Editing a minibinder against enterobactin synthase component D

The target is enterobactin synthase component D from Oceanimonas, possibly just one domain of it. Its site spans helices, strands and loops, with both hydrophobic and charged side chains.

Target sequence: MFTLTKSHWPCLAGTTLVTSRFHPVALTEADFARQGIPFPPALQQALPKRRAEFMAGRLCAGEALWRLGGQRQIPAMGPARAPCWPPGFTGSISHSDTHAAALVARSQDYDALGLDIEPCLTDEKAAALIPALLTANERARLTSSSSRLGYTVTLVFSLKESLYKALYPLTGRHFYFEDAEVTALGNGRARLRLLTHLNKHWPAGTQVNALYCRHGEQLMTLVAIAADKDKRSVRHKDQNDPHS

Starting binder, 94 residues: MAYGIKLSDLLEKMEKIEKNPEAVIKELEKAVKKMEDKETREEVIVELFFYLVVVKVLAYMAKIDGDEEKAKKLEEALEKAFKVLDEKIEEEEE

The predicted pose of the binder on its target:
């Protein structure tokens, strides 16, 4: 059973967030058909948890698109298993073993969204991941007295995942965890800096704002890239602006 | 995996191969070899990132344990993998 909840993310106008709590159950193609969700061939031989995660994520996306645009639409699985958003919309889907979330917006308002949901690591597991996930500067800022190691490492990981999910569709460039650095955290807001050059619009040193919050025992993070309407559409097509 | 890495998948892989570094080096080498084919490159690149994370952690742990031979072997595997990754990504930009 999937329970869908509309949630608010207070600082992100024009978006719709839907979350779901679910348990891994054995789902059949008939279960997908009953929900109006096309069964992708990639799930034919998938473990039960993979089918449940996919259904939960698509139910969230369908509800979010209905609430935002008035019509329930289920994104298909596209290349590299990325969701195919309907024309005029963009979004991001994420899931853990027990939760799924979809964040959607109109593509006129946002160029990209990156969303990530993760359960917090234990301190022991977090410590093991530090060498691969955190930069030297991030490691130097860790203190055992200021925050739980599991929470902090999970947050840094999740912020970098959300950044990747937002920037990869825009740039076509892969980048690794050490190619970005969290430079500020507090009050549900974060700032990241790119440490690598992705392209002329996303050079090294670019700062990107992010949001984070708790959702039960899960941590959620988000990177949202506002649409640049003046540069892409209006200025280029304005016949009265000789400098376009 | 669509794009990006899930913590639960990463931890599961690390637990499975923590005690057998030769196995993880073989999996990394297999993923690198699949990068040679443009048709499979996109499908395998996220898998490659998983193995890079795992090998980095194992190399660091070997250094802490004082096992310099194991650490050096894992670091050499990382270096080779990053070199191929950089070269193949540059090819696709052109």
């Amino acid at each position: 059973m999937f329970t869908l909840t509309k949630s608010h993310w207070p600082c992100l106008a024009g978006t719709t967030l839907v979350t779901s709590r679910f348990h891994p159950v054995a789902l059949t193609e008939a279960d997908f058909a009953r929900q109006g969700i096309p069964f992708p061939p990639a799930l034919q031989q998938a473990l039960p948890k993979r089918r449940a995660e996919f259904m939960a994520g698509r139910l969230c996306a369908g509800e979010a698109l209905w609430r935002l645009g008035g019509q329930r639409q289920i994104p298909a699985m596209g290349p590299a298993r990325a969701p195919c958003w309907p024309p005029g919309f963009t979004g991001s889907i994420s899931h853990s073993d027990t939760h799924a979330a979809a964040l959607v917006a109109r593509s006129q308002d946002y160029d990209a969204l990156g969303l990530d949901i993760e359960p917090c690591l234990t301190d022991e597991k977090a410590a093991a991941l530090i060498p691969a996930l955190l930069t030297a500067n991030e490691r130097a800022r860790l203190t055992s007295s200021s925050s739980r190691l599991g929470y902090t490492v999970t947050l840094v990981f999740s912020l970098k995942e959300s950044l990747y999910k937002a920037l990869y569709p825009l740039t076509g460039r892969h980048f690794y965890f050490e190619d970005a650095e969290v430079t500020a955290l507090g009050n549900g807001r974060a700032r990241l800096r790119l440490l690598t050059h992705l392209n002329k619009h996303w050079p090294a040193g670019t700062q990107v704002n992010a949001l984070y919050c708790r959702h039960g025992e899960q941590l959620m993070t988000l990177v949202a890239i506002a649409a640049d309407k003046d540069k892409r559409s209006v200025r280029h097509k304005d016949q009265n602006d000789p400098h376009s | 995996m669509a794009y990006g890495i899930k913590l639960s998948d990463l931890l599961e892989k690390m637990e499975k191969i923590e005690k057998n570094p030769e196995a993880v080096i073989k999996e990394l080498e297999k993923a690198v070899k699949k990068m040679e084919d443009k048709e499979t490159r996109e499908e395998v690149i996220v898998e490659l990132f998983f193995y890079l994370v795992v090998v980095k952690v194992l190399a660091y742990m070997a250094k802490i344990d004082g096992d310099e031979e194991k650490a050096k072997k894992l670091e050499e595997a990382l270096e080779k993998a990053f070199k191929v990754l950089d070269e193949k990504i540059e090819e696709e930009e052109e």

Nothing here is measured: the structures and every effect on binding come from computed models. The binder meets the target mainly through its N-terminal loop and helices 1, 3 and 4. Each variant is built on and compared with the baseline, the best design so far, and its edits carry forward only if it becomes the new baseline.

The first variant, F49→H + K56→Y, is predicted to weaken binding. In helix 3, H49 gains a hydrogen bond to target Y164 but gives up the phenylalanine's packing on target Y176. Y56 reduces a salt bridge with target E178 to a neutral hydrogen bond. Either loss could outweigh the gain.

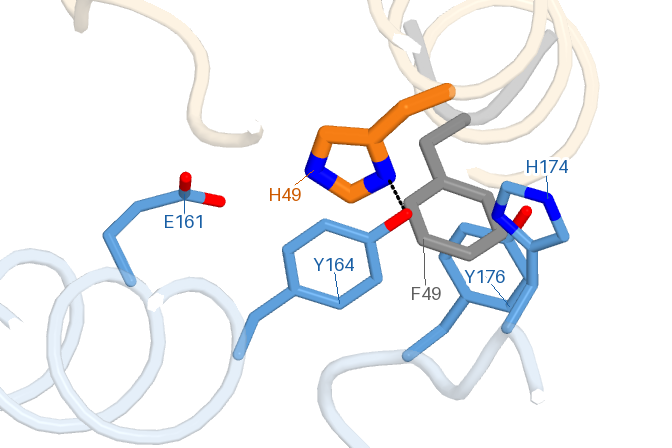
F49→H near target Y164, H174 and Y176, with the old binder laid onto the new pose, the old side chain gray, the new one orange and target residues blue. The close-ups each come from a single predicted structure, whose polar contacts are dashed; some don't hold up in repeat predictions, and the text doesn't count them.

Y3→W + E15→Q + E93→F is predicted to be tolerated, and the baseline stays. In the loop, W3 trades the tyrosine's partners for target A80 and Y168. Q15 drops helix 1's salt bridge to target K125, while F93 in helix 4 still rests against target R173. That bridge may be dispensable, or its loss may be offset.

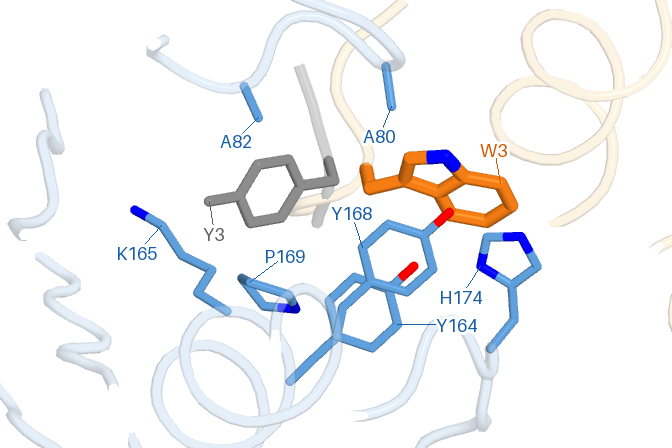
Y3→W among target A80, A82, Y164, K165 and Y168.

With L11→Y + V53→I + K56→L, the modelled interface deteriorates sharply. Before, L11 lay against target L121 and K125, V53 against target A132, Y176 and F177, and K56 paired with target E178. The variant cannot be placed reliably, so there are no new contacts to explain the result.

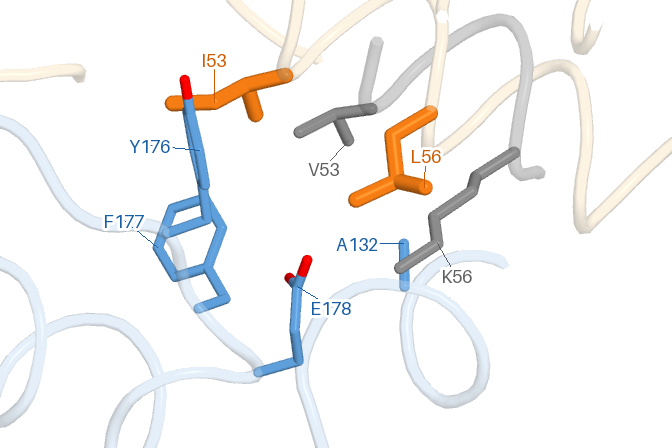
V53→I + K56→L with target A132, Y176, F177 and E178.

L52→F + Y60→M leaves the modelled interaction about the same, and the baseline stands. Along helix 3, F52 loses the leucine's contact with target Y176, while M60 covers target P131 as the tyrosine did. That proline seems content with either nonpolar surface.

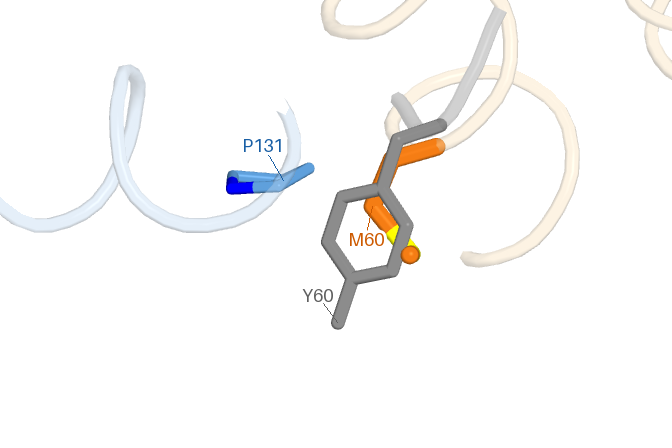
Y60→M beside target P131.

V53→L + F82→K is predicted to strengthen binding greatly and becomes the baseline. L53 keeps target A132 and F177, releases Y176 and reaches L133, suggesting that the longer side chain fits this hydrophobic patch better. In helix 4, K82 lies against target Y176 as the phenylalanine did. Binder M1 also gains contacts with target K160 and Y164, and neither edit can be credited alone.

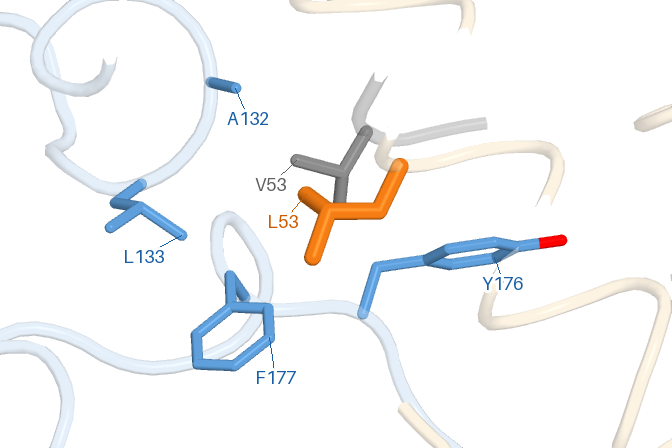
V53→L among target A132, L133, Y176 and F177.

The modelled interaction gets weaker with A2→F + K6→I. Loop position 2 only grazes the target either way. K6, however, formed salt bridges with target D116 and E118 and hydrogen bonds to target S94 and the nearby backbone. Isoleucine can make none of these and merely leans on target H95, the likely cost.

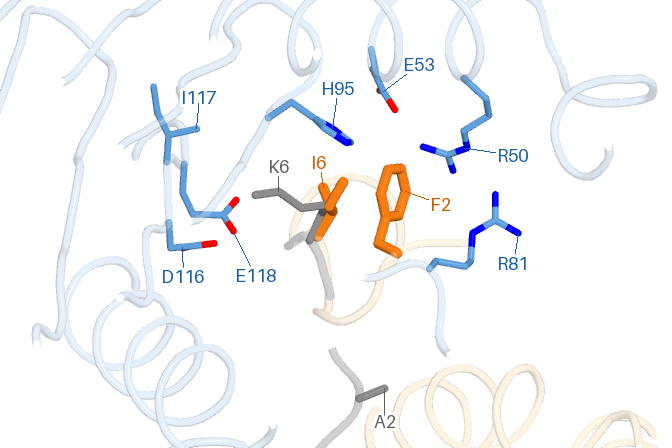
K6→I + A2→F with target R81, H95, D116 and E118.

L7→E + E93→D is predicted to be very damaging. L7, in helix 1, nestled against target E118, L121, T154 and F157. Glutamate brings a charge into this largely nonpolar spot, close to the like charge of target E118. D93 keeps the salt bridge that E93 makes with target R173 in this baseline, so position 7 is the likelier cause.

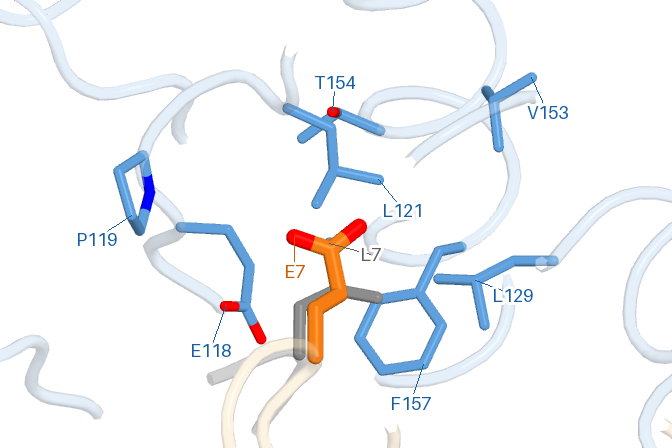
L7→E among target E118, L121, T154 and F157.

The variant Y3→H + L85→E is predicted to bind much worse. H3 keeps target Y164 and adds Y168 but leaves A82, P83 and K165. In helix 4, E85 gains a hydrogen bond to target Y176, while its binder neighbour D86 loses one. These exchanges do not clearly explain so large a decline.

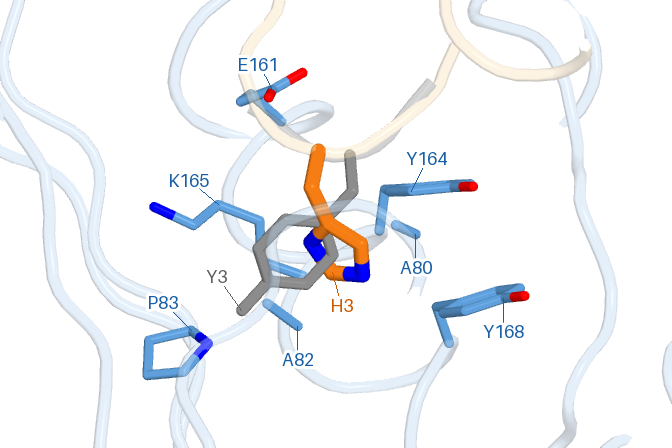
Y3→H near target A82, P83, Y164, K165 and Y168.

With A31→L + I89→E, the modelled interface improves, giving a new baseline. Position 31, in helix 2, makes no lasting target contact. In helix 4, I89 only rested on target H174, whereas glutamate adds a hydrogen bond to its backbone and a salt bridge to target R173. That charge pairing plausibly helps, though binder K6 also shifts to target E53 and D97.

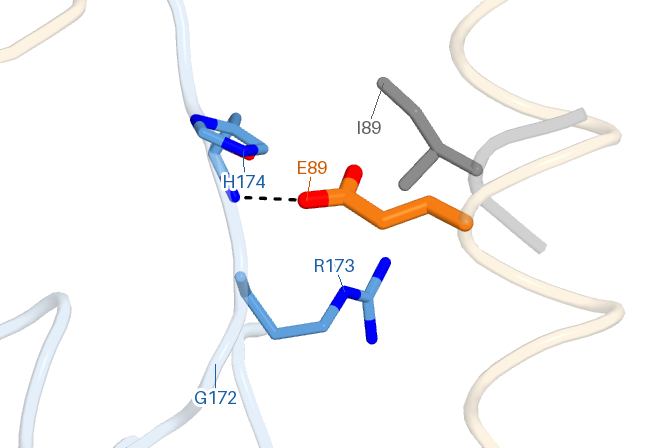
I89→E beside target G172, R173 and H174.

L7→K + E89→D is predicted to weaken binding severely, and no dependable pose emerges. Lysine puts a charge where leucine met target L121 and F157, and the shorter aspartate might struggle to reach target R173. Both explanations remain guesses.

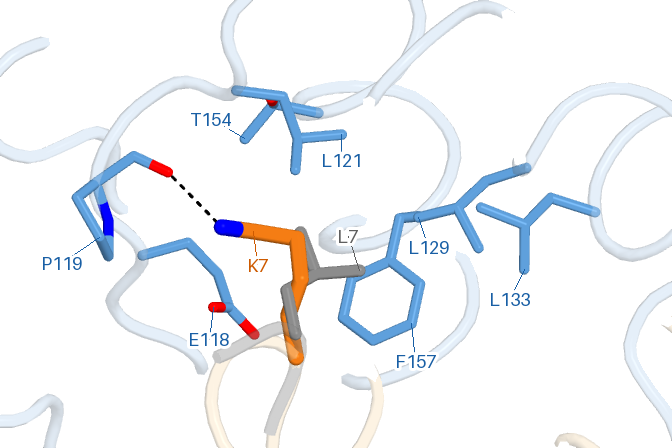
L7→K with target E118, L121, T154 and F157.

For I5→V + K82→Y, the modelled interaction gets much weaker. The smaller V5 still touches target F157 and adds a backbone hydrogen bond to target E161. Y82 scarcely reaches target Y176 and loses the salt bridge that K82 now makes with target E178. Binder L53 and D86 also lose contacts, suggesting that helices 3 and 4 sit less snugly.

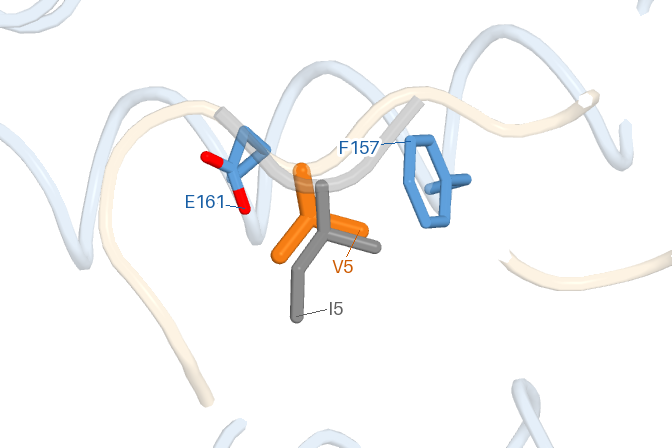
I5→V beside target F157 and E161.

A2→L + I5→D + L11→Y is predicted to be highly damaging. D5 abandons target F157, and L2 takes its place there, as though the loop has slid to keep the ring covered. In helix 1, Y11 retains target K125 but loses L121 and L129, a surface that may suit leucine better than a bulky ring.

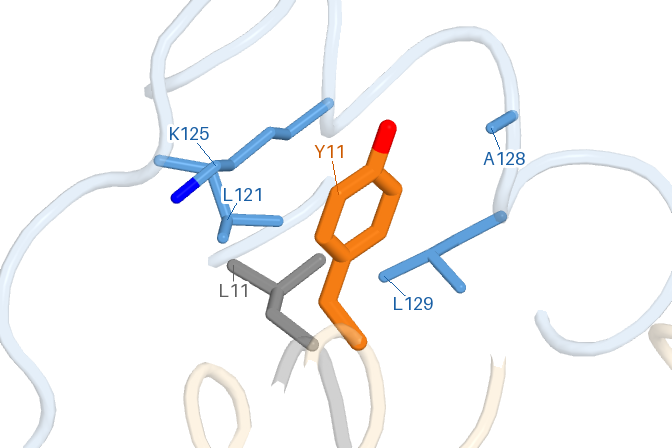
L11→Y near target L121, K125, A128 and L129.

The modelled interface deteriorates greatly with L7→R + L10→A + E93→F, and its pose is uncertain. Position 7 again receives a charge, alanine shortens the side chain that covered target L129, and phenylalanine cannot form a salt bridge with target R173. Their separate costs are unknown.

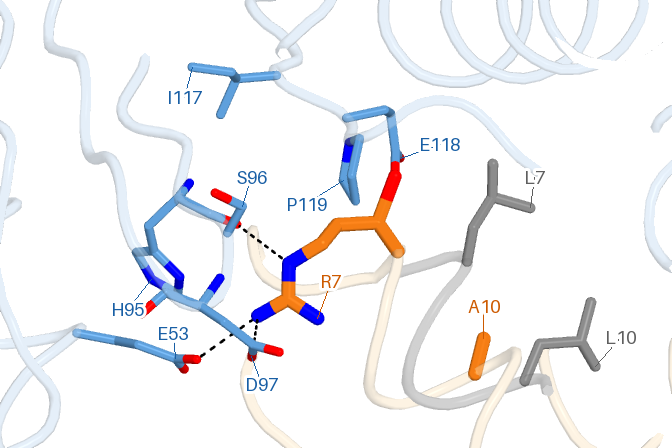
L7→R + L10→A with target H95, D97, I117 and E118.

E42→D + K82→W + E89→Q is predicted to bind worse. Position 42, in helix 3, only brushes the target before and after. W82 stays on target Y176 and Q89 keeps its hydrogen bond to the target H174 backbone, but their salt bridges to target E178 and R173 vanish. Charge therefore seems to matter beyond packing here.

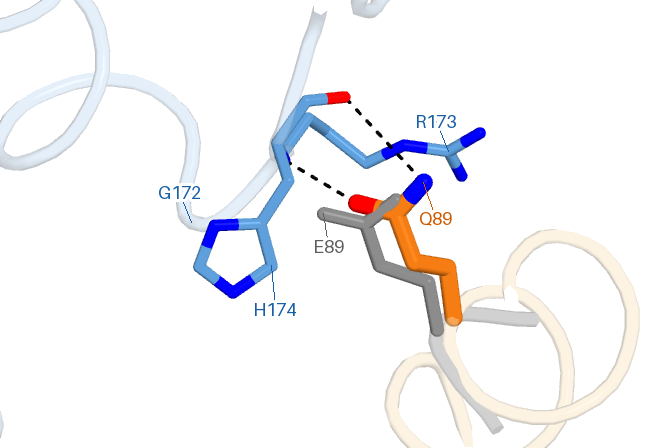
E89→Q beside target G172, R173 and H174.

K6→Y + V46→D is predicted to weaken binding greatly. Y6 lies against target S94 and H95 but forfeits the lysine's salt bridges to target E53 and D97. In helix 3, D46 largely withdraws from target A80 and R81, where valine packed. Both lost charge pairing and lost packing may contribute.

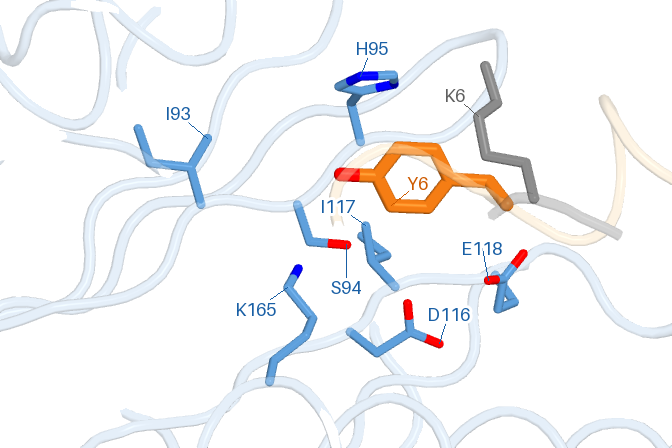
K6→Y among target S94, H95, D116 and E118.

With K56→I + Y60→W + D86→K, the modelled interaction gets weaker. W60 still covers target P131. I56 packs there too, but loses the salt bridge to target E178 and a hydrogen bond to the target A132 backbone. K86 gives up the aspartate's hydrogen bond to target Y176. The added nonpolar contact apparently cannot repay these polar losses.

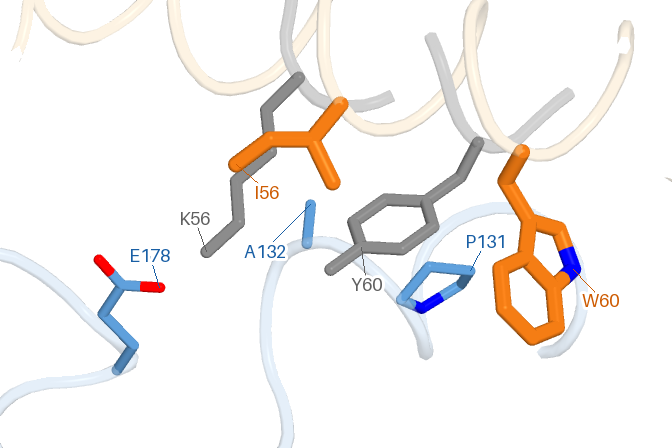
K56→I + Y60→W near target P131, A132 and E178.

Y3→E + I17→Y + V44→A is predicted to be advantageous and becomes the baseline. Positions 17 and 44 have no stable target contact. E3 gives up the tyrosine's packing and only skims target R81, H95 and K165, while binder K6 regains its bonds to target S94, H95 and D116. The loop may settle better, but the contacts do not identify the responsible edit.

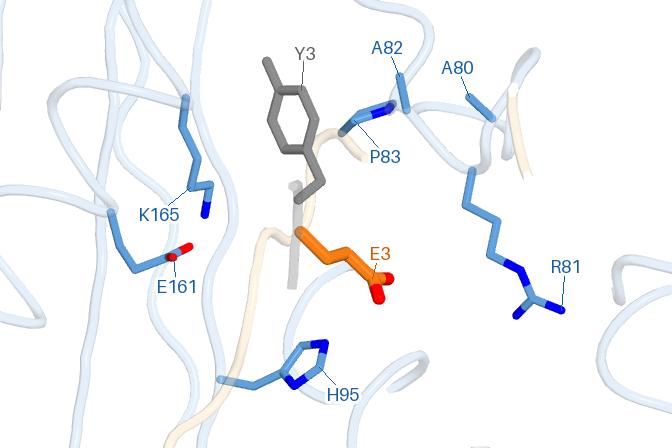
Y3→E near target R81, A82, H95 and K165.

This is the best design overall, with a confidently modelled interface and far better predicted binding than the start. It carries Y3→E + I17→Y + A31→L + V44→A + V53→L + F82→K + I89→E.

Final binder: MAEGIKLSDLLEKMEKYEKNPEAVIKELEKLVKKMEDKETREEAIVELFFYLLVVKVLAYMAKIDGDEEKAKKLEEALEKAKKVLDEKEEEEEE

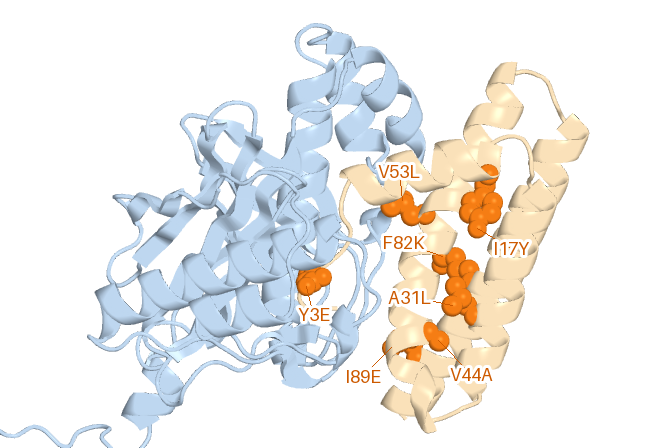
The final complex, with the target pale blue, the binder pale orange and side chains that differ from the start as orange spheres.

Since every variant combines edits, advice on single positions is inference. The predictions favor aliphatic side chains on the target's nonpolar surfaces: binder I5 and L7 on target F157, L7 and L11 on target L121, and L53 among target A132, L133 and F177. Around these they favor complementary charges: binder K6 toward target D116 and E118, K56 and K82 near target E178, and E89 toward target R173, along with binder D86 hydrogen bonding to target Y176. Binder positions 3 and 60 appear not to require tyrosine. The predictions argue against any charge at binder position 7, tyrosine at 11, and replacing the lysines at 6, 56 and 82 with hydrophobic or aromatic side chains.